The target is the KEOPS complex Pcc1-like subunit from Halobacteria, or possibly one domain of it: MNADTLQTELEEAGELMVTVEEIDEPLELHLHDAEIGSETITLELADGELVFDLDSVVGYWKHLHSLEDYGL

The starting binder is a nanobody, numbered sequentially along its chain: QVQLVETGGGLVQPGGSLRLSCTASGFTFSDSFMNWVRQAPGKGLEWLSGIIADGKIRYYADSVKGRFTISRDNAKNTLYLQMNSLQPDDTAVYFCARSPSIHRRHEMDYWGQGTQVTVSS

Here is the predicted structure of the unmutated complex.
Amino acid sequence: MNADTLQTELEEAGELMVTVEEIDEPLELHLHDAEIGSETITLELADGELVFDLDSVVGYWKHLHSLEDYGL
Amino acid sequence: QVQLVETGGGLVQPGGSLRLSCTASGFTFSDSFMNWVRQAPGKGLEWLSGIIADGKIRYYADSVKGRFTISRDNAKNTLYLQMNSLQPDDTAVYFCARSPSIHRRHEMDYWGQGTQVTVSS
């Protein structure tokens, strides 16, 4: 997965959903809790942090919350 | 017989670094979720970090994030903990342990004997 692409999408939407190998539930990234590095992503959790390799990201999409986001 | 053997503990000055190793035998190490846990004098067990079988996903407790790094070498059946910026509060016995799965990472079925880490000037 390309770090610049993920960073751009995260900055544009403020949040980004990602799917990661070995984790069944999608992870939600926000500008304030995610750091996208050149090889890894660090995600802050309530009680710790998760660090995963960029190549473990298998998909992403924008987390939509409004009618405007859906083009309405 | 499942065995986990920790090595690399010792006495270190505050601000110092230490690398722990845990050598595994008796199970397929490369398929296992692995953890580091510590117990300070007079305290309960504190989970520190976990790593999935292929090493691509790593978990850290708040108390050690940014200072400790978990890693594994599946060819050597060895789990590692690199500990930096050590403080007196890091003084504890450090254990490696195996978990049934990533979803049950705080459930540990096999433990090593532990290695003592003492941070003192």
């Amino acid at each position: 997965m390309n770090a610049d692409t993920l960073q751009t999408e995260l900055e544009e939407a403020g949040e980004l959903m990602v799917t990661v190998e070995e984790i069944d539930e999608p992870l939600e990234l926000h500008l304030h809790d995610a750091e996208i590095g050149s090889e890894t992503i660090t995600l802050e959790l309530a009680d710790g942090e998760l660090v995963f390799d960029l190549d473990s990201v298998v998909g992403y999409w924008k987390h939509l919350h409004s009618l405007e986001d859906y083009g309405l | 017989q499942v065995q986990l053997v920790e090595t690399g503990g010792g006495l270190v000055q505050p601000g110092g670094s230490l690398r722990l190793s845990c050598t595994a035998s008796g199970f397929t190490f490369s398929d296992s979720f692995m953890n580091w846990v510590r117990q300070a004098p007079g305290k309960g067990l504190e989970w520190l970090s976990g790593i999935i079988a292929d090493g691509k996903i790593r978990y850290y407790a708040d108390s050690v994030k940014g200072r400790f790094t978990i890693s594994r070498d599946n060819a050597k059946n060895t789990l590692y903990l690199q500990m930096n910026s050590l403080q007196p509060d890091d003084t504890a016995v450090y254990f490696c342990a195996r978990s049934p799965s990533i979803h049950r990472r705080h459930e540990m079925d096999y433990w090593g004997q532990g290695t003592q880490v003492t941070v003192s000037s």

Every structure and outcome here is a computed prediction, with no binding experiment behind it.

Is K56→Y, in the binder's CDR2 loop, a good idea or a bad one? A bad one: predicted binding drops sharply. Binder K56 forms a salt bridge with target D55 and lies against target D53, to which it also hydrogen-bonds backbone to backbone. With tyrosine, the binder has no reliable placement on the target. Losing a positive charge beside two acidic residues is a likely cause.

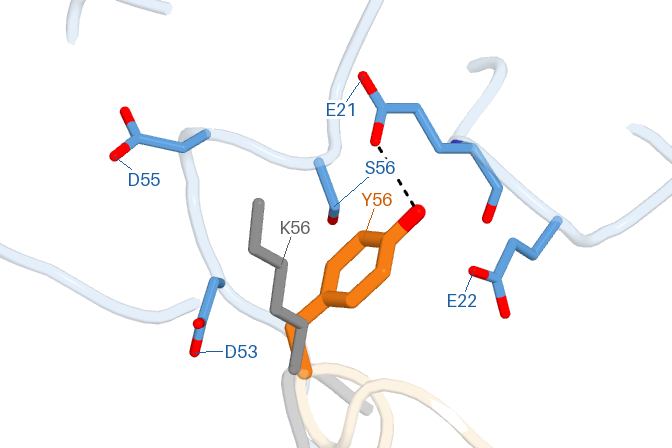
Binder K56→Y near target E21, D53 and D55, with the old side chain in gray, the new one in orange and target residues in blue. Each close-up shows one of several predicted models, with close polar atoms joined by dashes; only those that persist from model to model count as bonds in the text.

Does R58→N, also in CDR2, weaken or strengthen binding? It is predicted to weaken it greatly. Binder R58 rests on target V51, shares a backbone hydrogen bond with it, and makes a salt bridge with D53 on the same target strand. Asparagine is short and neutral, so it cannot replace that charge pair, which may be why the modelled complex becomes uncertain.

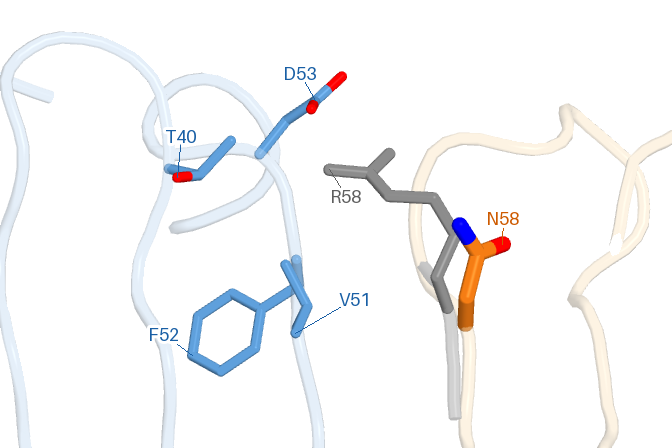
Binder R58→N beside target T40, V51, F52 and D53.

How should I57→N rank against the best design so far, which is still the starting one? Far below it in predicted binding. Binder I57, in CDR2, nestles among target V20, I23, L50 and F52, all hydrophobic. The asparagine candidate finds no convincing fit, plausibly because a polar amide gains little by leaving water for such a greasy patch.

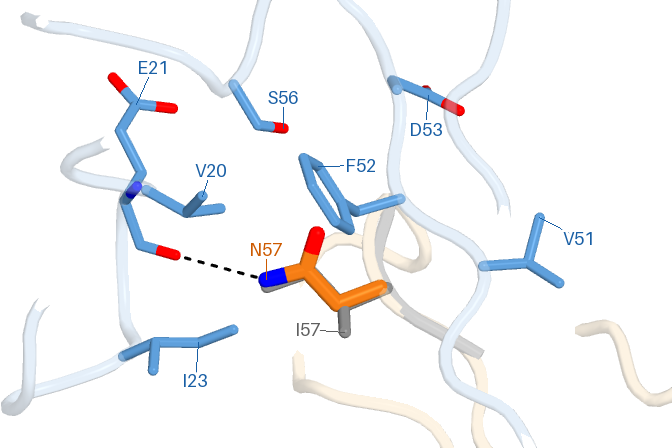
Binder I57→N among target V20, I23 and F52.

What about I57→E: good or bad for binding? Bad, with a large predicted loss. Glutamate brings a negative charge to the hydrophobic patch that isoleucine covers, close to the target's own acidic E21 and E22. No dependable arrangement emerges, so the new contacts are unknown, but both charge burial and repulsion could contribute.

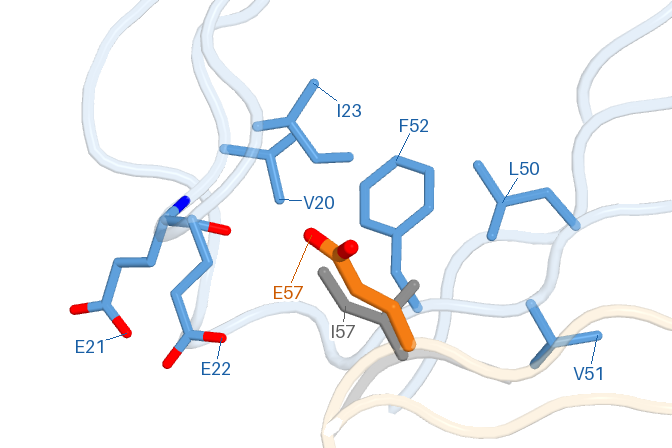
Binder I57→E with target V20, E22, I23, L50 and F52.

Does K56→Q weaken or strengthen the interaction? It weakens it in the prediction. Glutamine keeps a flexible, polar side chain but lacks the charge behind lysine's salt bridge with target D55, and the binder's placement is again unclear. The penalty is milder than for tyrosine, suggesting that charge matters here and that a bulky ring adds a further cost.

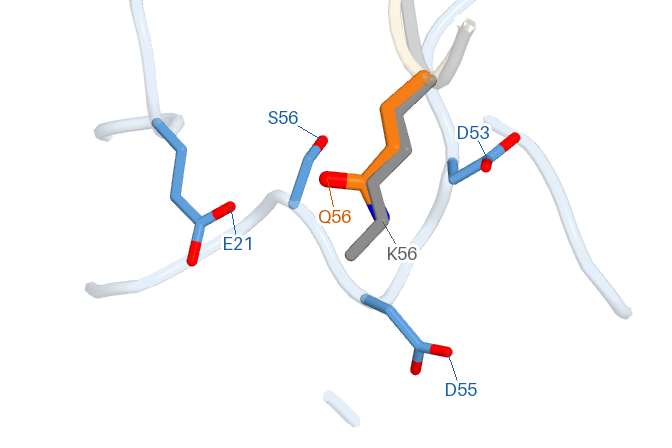
Binder K56→Q near target E21, D53, D55 and S56.

Where does R58→S rank against the best design so far? Its predicted binding is far lower. Serine has neither arginine's reach along target V51 nor its charge for target D53, and the candidate yields no trustworthy complex. Together with asparagine, this suggests that short, neutral side chains suit the position poorly.

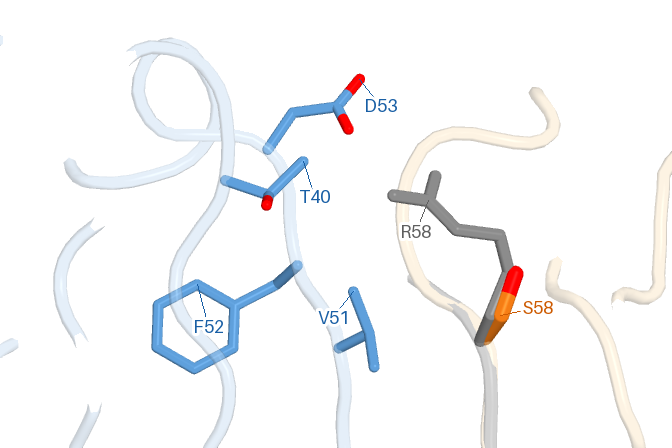
Binder R58→S, laid onto the earlier design's pose, beside target V51, F52 and D53.

Is R58→K a good move or a bad one? A bad one: expected affinity falls, though less than with asparagine or serine. Lysine keeps the backbone hydrogen bond to target V51 but loses the packing there and the salt bridge with target D53. A new salt bridge between binder R105 and target D47 does not make up the difference. Charge alone seems insufficient, and arginine's longer reach and broad, flat tip probably matter too.

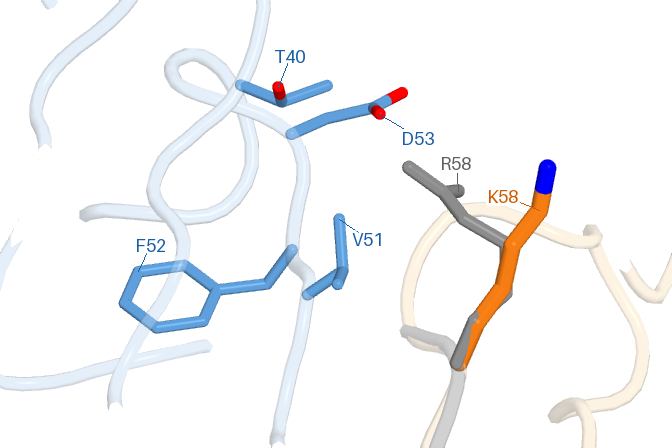
Binder R58→K alongside target T40, V51, F52 and D53.

Does D54→S, in CDR2, weaken or strengthen binding? It is predicted to strengthen it. Binder D54 has no stable contact with the target, whereas serine hydrogen-bonds to E22 in a target loop. Swapping an acid for a hydroxyl may turn repulsion into attraction. Nearby, binder K56 gains a salt bridge with target E21 and a contact with target S56, although binder R58 no longer leans on target V51. The edit is carried forward.

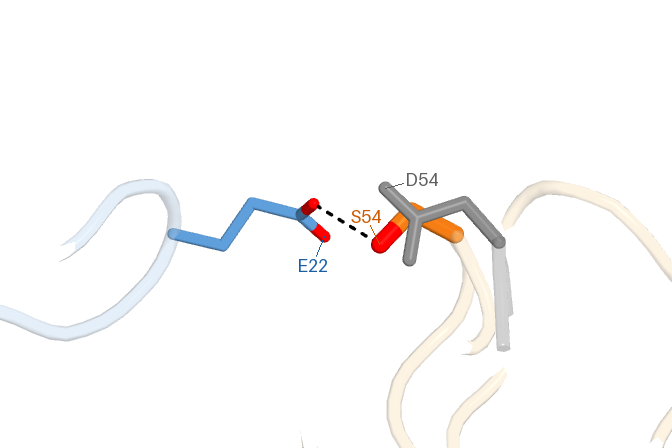
Binder D54→S next to target E22.

How should a candidate with both I52→S in CDR2 and H106→F in CDR3 rank? Above the best design so far in predicted binding, so both edits stay. Binder I52 simply rests against target E22, while serine hydrogen-bonds to it. The backbones of binder A53 and S54 now bond to that glutamate too, and binder H103 meets target I23. In exchange, binder I57 loses contact with target L50 and F52, and binder D62 loses a backbone hydrogen bond with target D47.

Binder residue 106 has no lasting target contact before or after. The polar cradle around target E22 is an appealing explanation, but the edits arrive together and neither can take the credit alone.

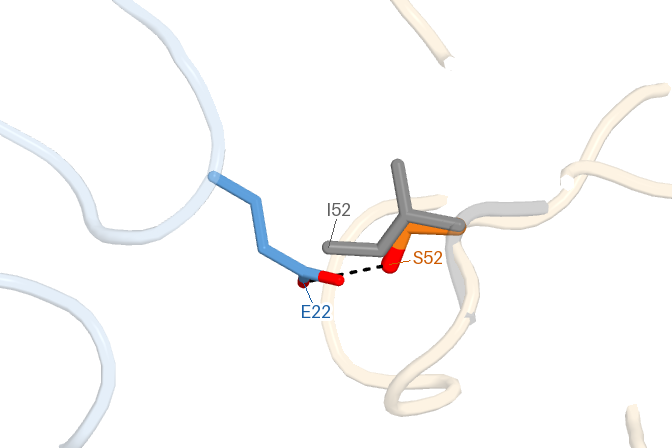
Binder I52→S next to target E22.

Is S54→T a good idea or a bad one? Neither, really: predicted binding holds steady. Threonine preserves both the backbone and side-chain hydrogen bonds to target E22 and adds some packing against it. Its extra methyl group appears tolerated without offering much, and serine stays.

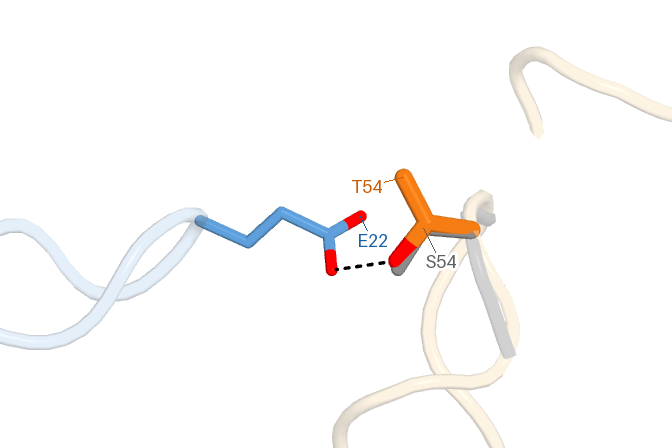
Binder S54→T beside target E22.

Does S52→N weaken or strengthen binding? Neither, as the prediction is about the same. Asparagine still hydrogen-bonds to target E22, but binder A53 and S54 lose their bonds to it, while binder I57 picks up target V20. These changes may offset each other, or the full set of hydrogen bonds may be dispensable. The best design so far keeps S52.

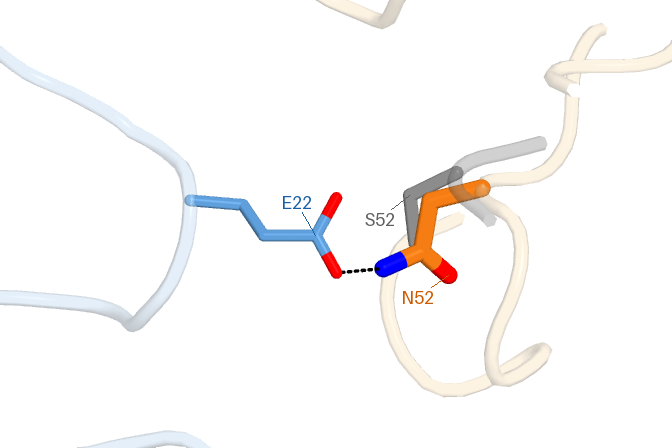
Binder S52→N beside target E22.

Where should H103→E, in CDR3, rank against the best design so far? Above it in predicted binding, and the edit is kept. Histidine touches target I23 and D24 and hydrogen-bonds to the latter. Glutamate lies against target D24 and bonds to its backbone, despite bringing two negative charges close together.

Elsewhere, binder S52, I57 and Y59 gain packing with target E22, F52 and L45 respectively, while binder Y60 and D62 lose theirs with target E49 and D47. The local contacts do not readily explain the gain, which may come from a better seating of the whole binder.

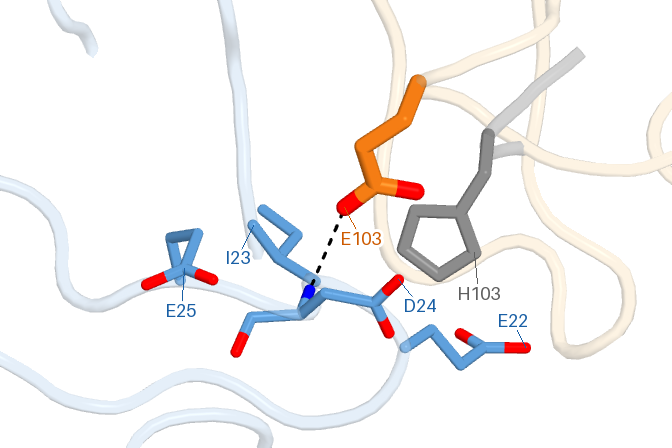
Binder H103→E by target E22, I23, D24 and E25.

Is Y59→F, in CDR2, good or bad for binding? Bad: modelled affinity drops. Binder Y59 spreads across target L45, G48, E49 and L50 and hydrogen-bonds to target D47. Phenylalanine, lacking only the hydroxyl, keeps just the L50 contact. Binder S52 and I57 also lose packing with target E22 and F52, though binder Y60 and D62 gain contacts. The hydroxyl plausibly anchors the ring in a useful position.

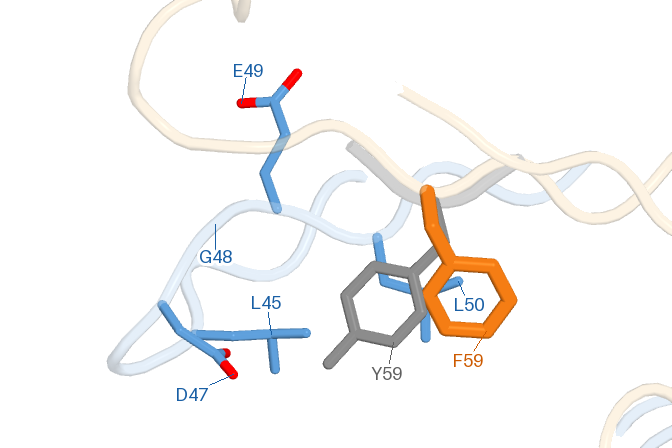
Binder Y59→F with target L45, D47, G48, E49 and L50.

Does I57→Y weaken or strengthen binding? It weakens it severely in the prediction. Isoleucine now contacts target I23 and F52. Tyrosine reaches those plus target V20, E21, E22 and L50, and hydrogen-bonds to the target's S56 and E21 backbone. Meanwhile, binder S52 and A53 lose their hold on target E22. The large ring may be pushing its neighbours out of place, a reminder that more contacts need not mean a better fit.

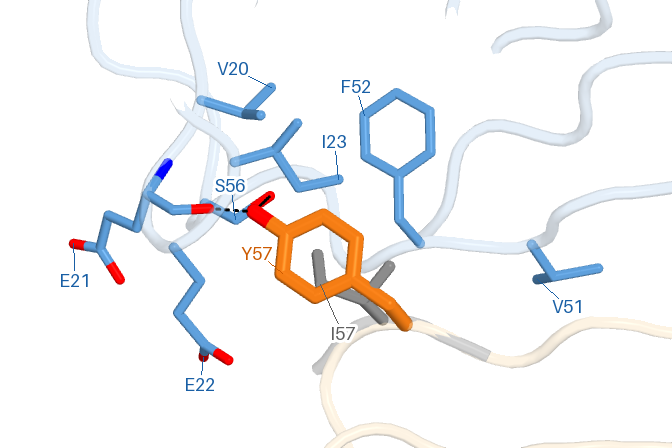
Binder I57→Y among target V20, E21, E22, I23, F52 and S56.

How does S54→L rank against the best design so far? Far below it in computed binding. Leucine keeps the backbone hydrogen bond to target E22 but replaces serine's side-chain bond with nonpolar contact. Binder S52 stops pressing against that glutamate, and binder Y59 loses touch with target D47 and G48. Threonine is tolerated here, and the S52→N candidate sheds the S54 bonds at no clear cost, so hydrophobic bulk beside a charged group is probably much of the trouble.

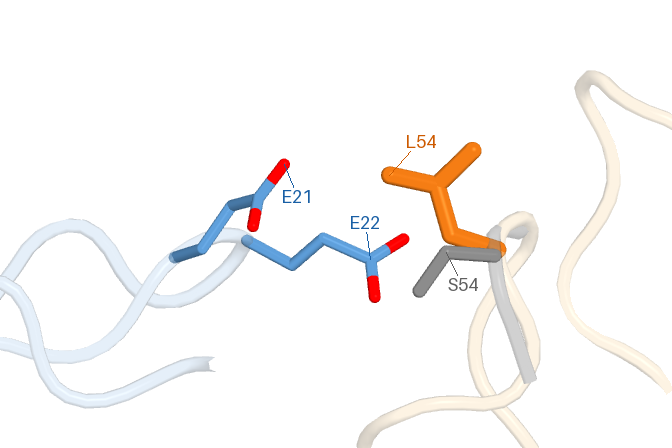
Binder S54→L near target E21 and E22.

And R105→Y, in CDR3: good idea or bad? Bad, since binding is expected to drop. Binder R105 forms a salt bridge with D47 in a target loop, whereas tyrosine only grazes that residue. With no other contact changes apparent, the lost charge pair is the simplest explanation.

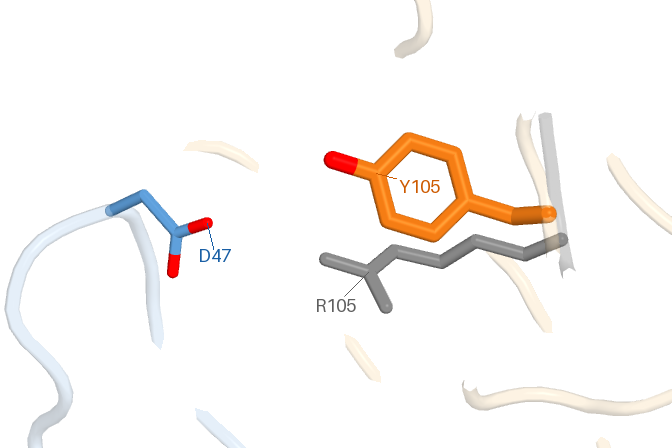
Binder R105→Y beside target D47.

Does S52→R weaken or strengthen binding? It is predicted to weaken it. Serine hydrogen-bonds to target E22, and arginine might seem a natural partner for that acid. Yet it forms no salt bridge, bonding instead to the glutamate's backbone and lying across target E22 and I23. Binder I57 gains contacts with target V20 and E22, but binder Y59 loses target L45, D47 and G48. Arginine may be too long for a spot that accepts serine and asparagine.

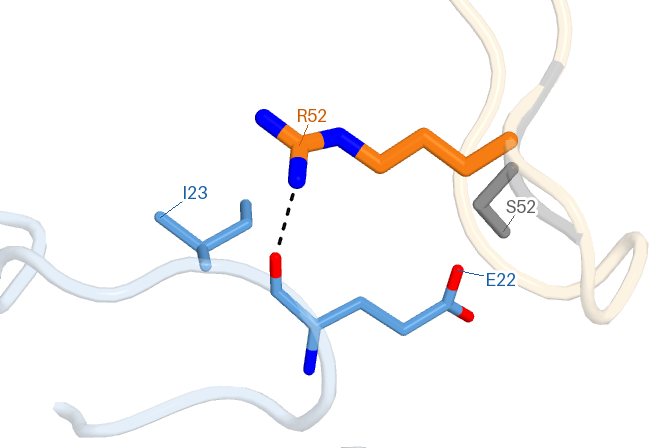
Binder S52→R with target E22 and I23.

The best design overall carries I52→S, D54→S, H103→E and H106→F. Its interface is confidently modelled, and its predicted binding ranks far above that of the starting design.

Its sequence is: QVQLVETGGGLVQPGGSLRLSCTASGFTFSDSFMNWVRQAPGKGLEWLSGISASGKIRYYADSVKGRFTISRDNAKNTLYLQMNSLQPDDTAVYFCARSPSIERRFEMDYWGQGTQVTVSS

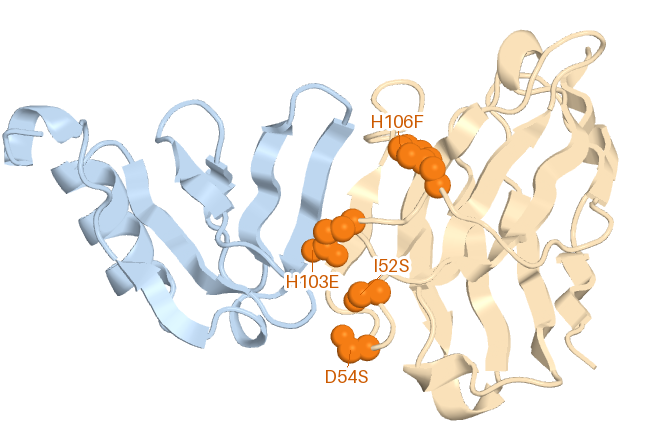
The whole final complex, with the target in pale blue, the binder in pale orange and side chains that differ from the start as orange spheres.

So what does this target want from a binder? The predictions favor a stretch of CDR2 and adjoining framework that pairs with a target strand, with binder K56, R58 and Y60 bonding backbone to backbone with target D53, V51 and E49. Around it, they favor positive side chains that meet the target's acids: binder K56 with target E21 and D55, binder R58 with target D53, and binder R105 with target D47. Binder K65 also pairs with target E44, though no edit tests it. Positive charge is no universal rule, since glutamate is preferred to histidine at binder position 103, beside target D24.

The predictions also favor a moderately sized hydrophobic residue, isoleucine, at binder position 57 against target I23 and F52, and a tyrosine at binder position 59 that supplies both a ring and a hydroxyl. Around target E22, they favor small polar side chains: serine or asparagine at binder position 52, and serine or threonine at 54. The binder changes they disfavor are removing the positive charge at 56, 58 or 105, shortening R58 even to lysine, putting polar or bulky residues at 57, dropping the hydroxyl at 59, and crowding 52 or 54 with large side chains.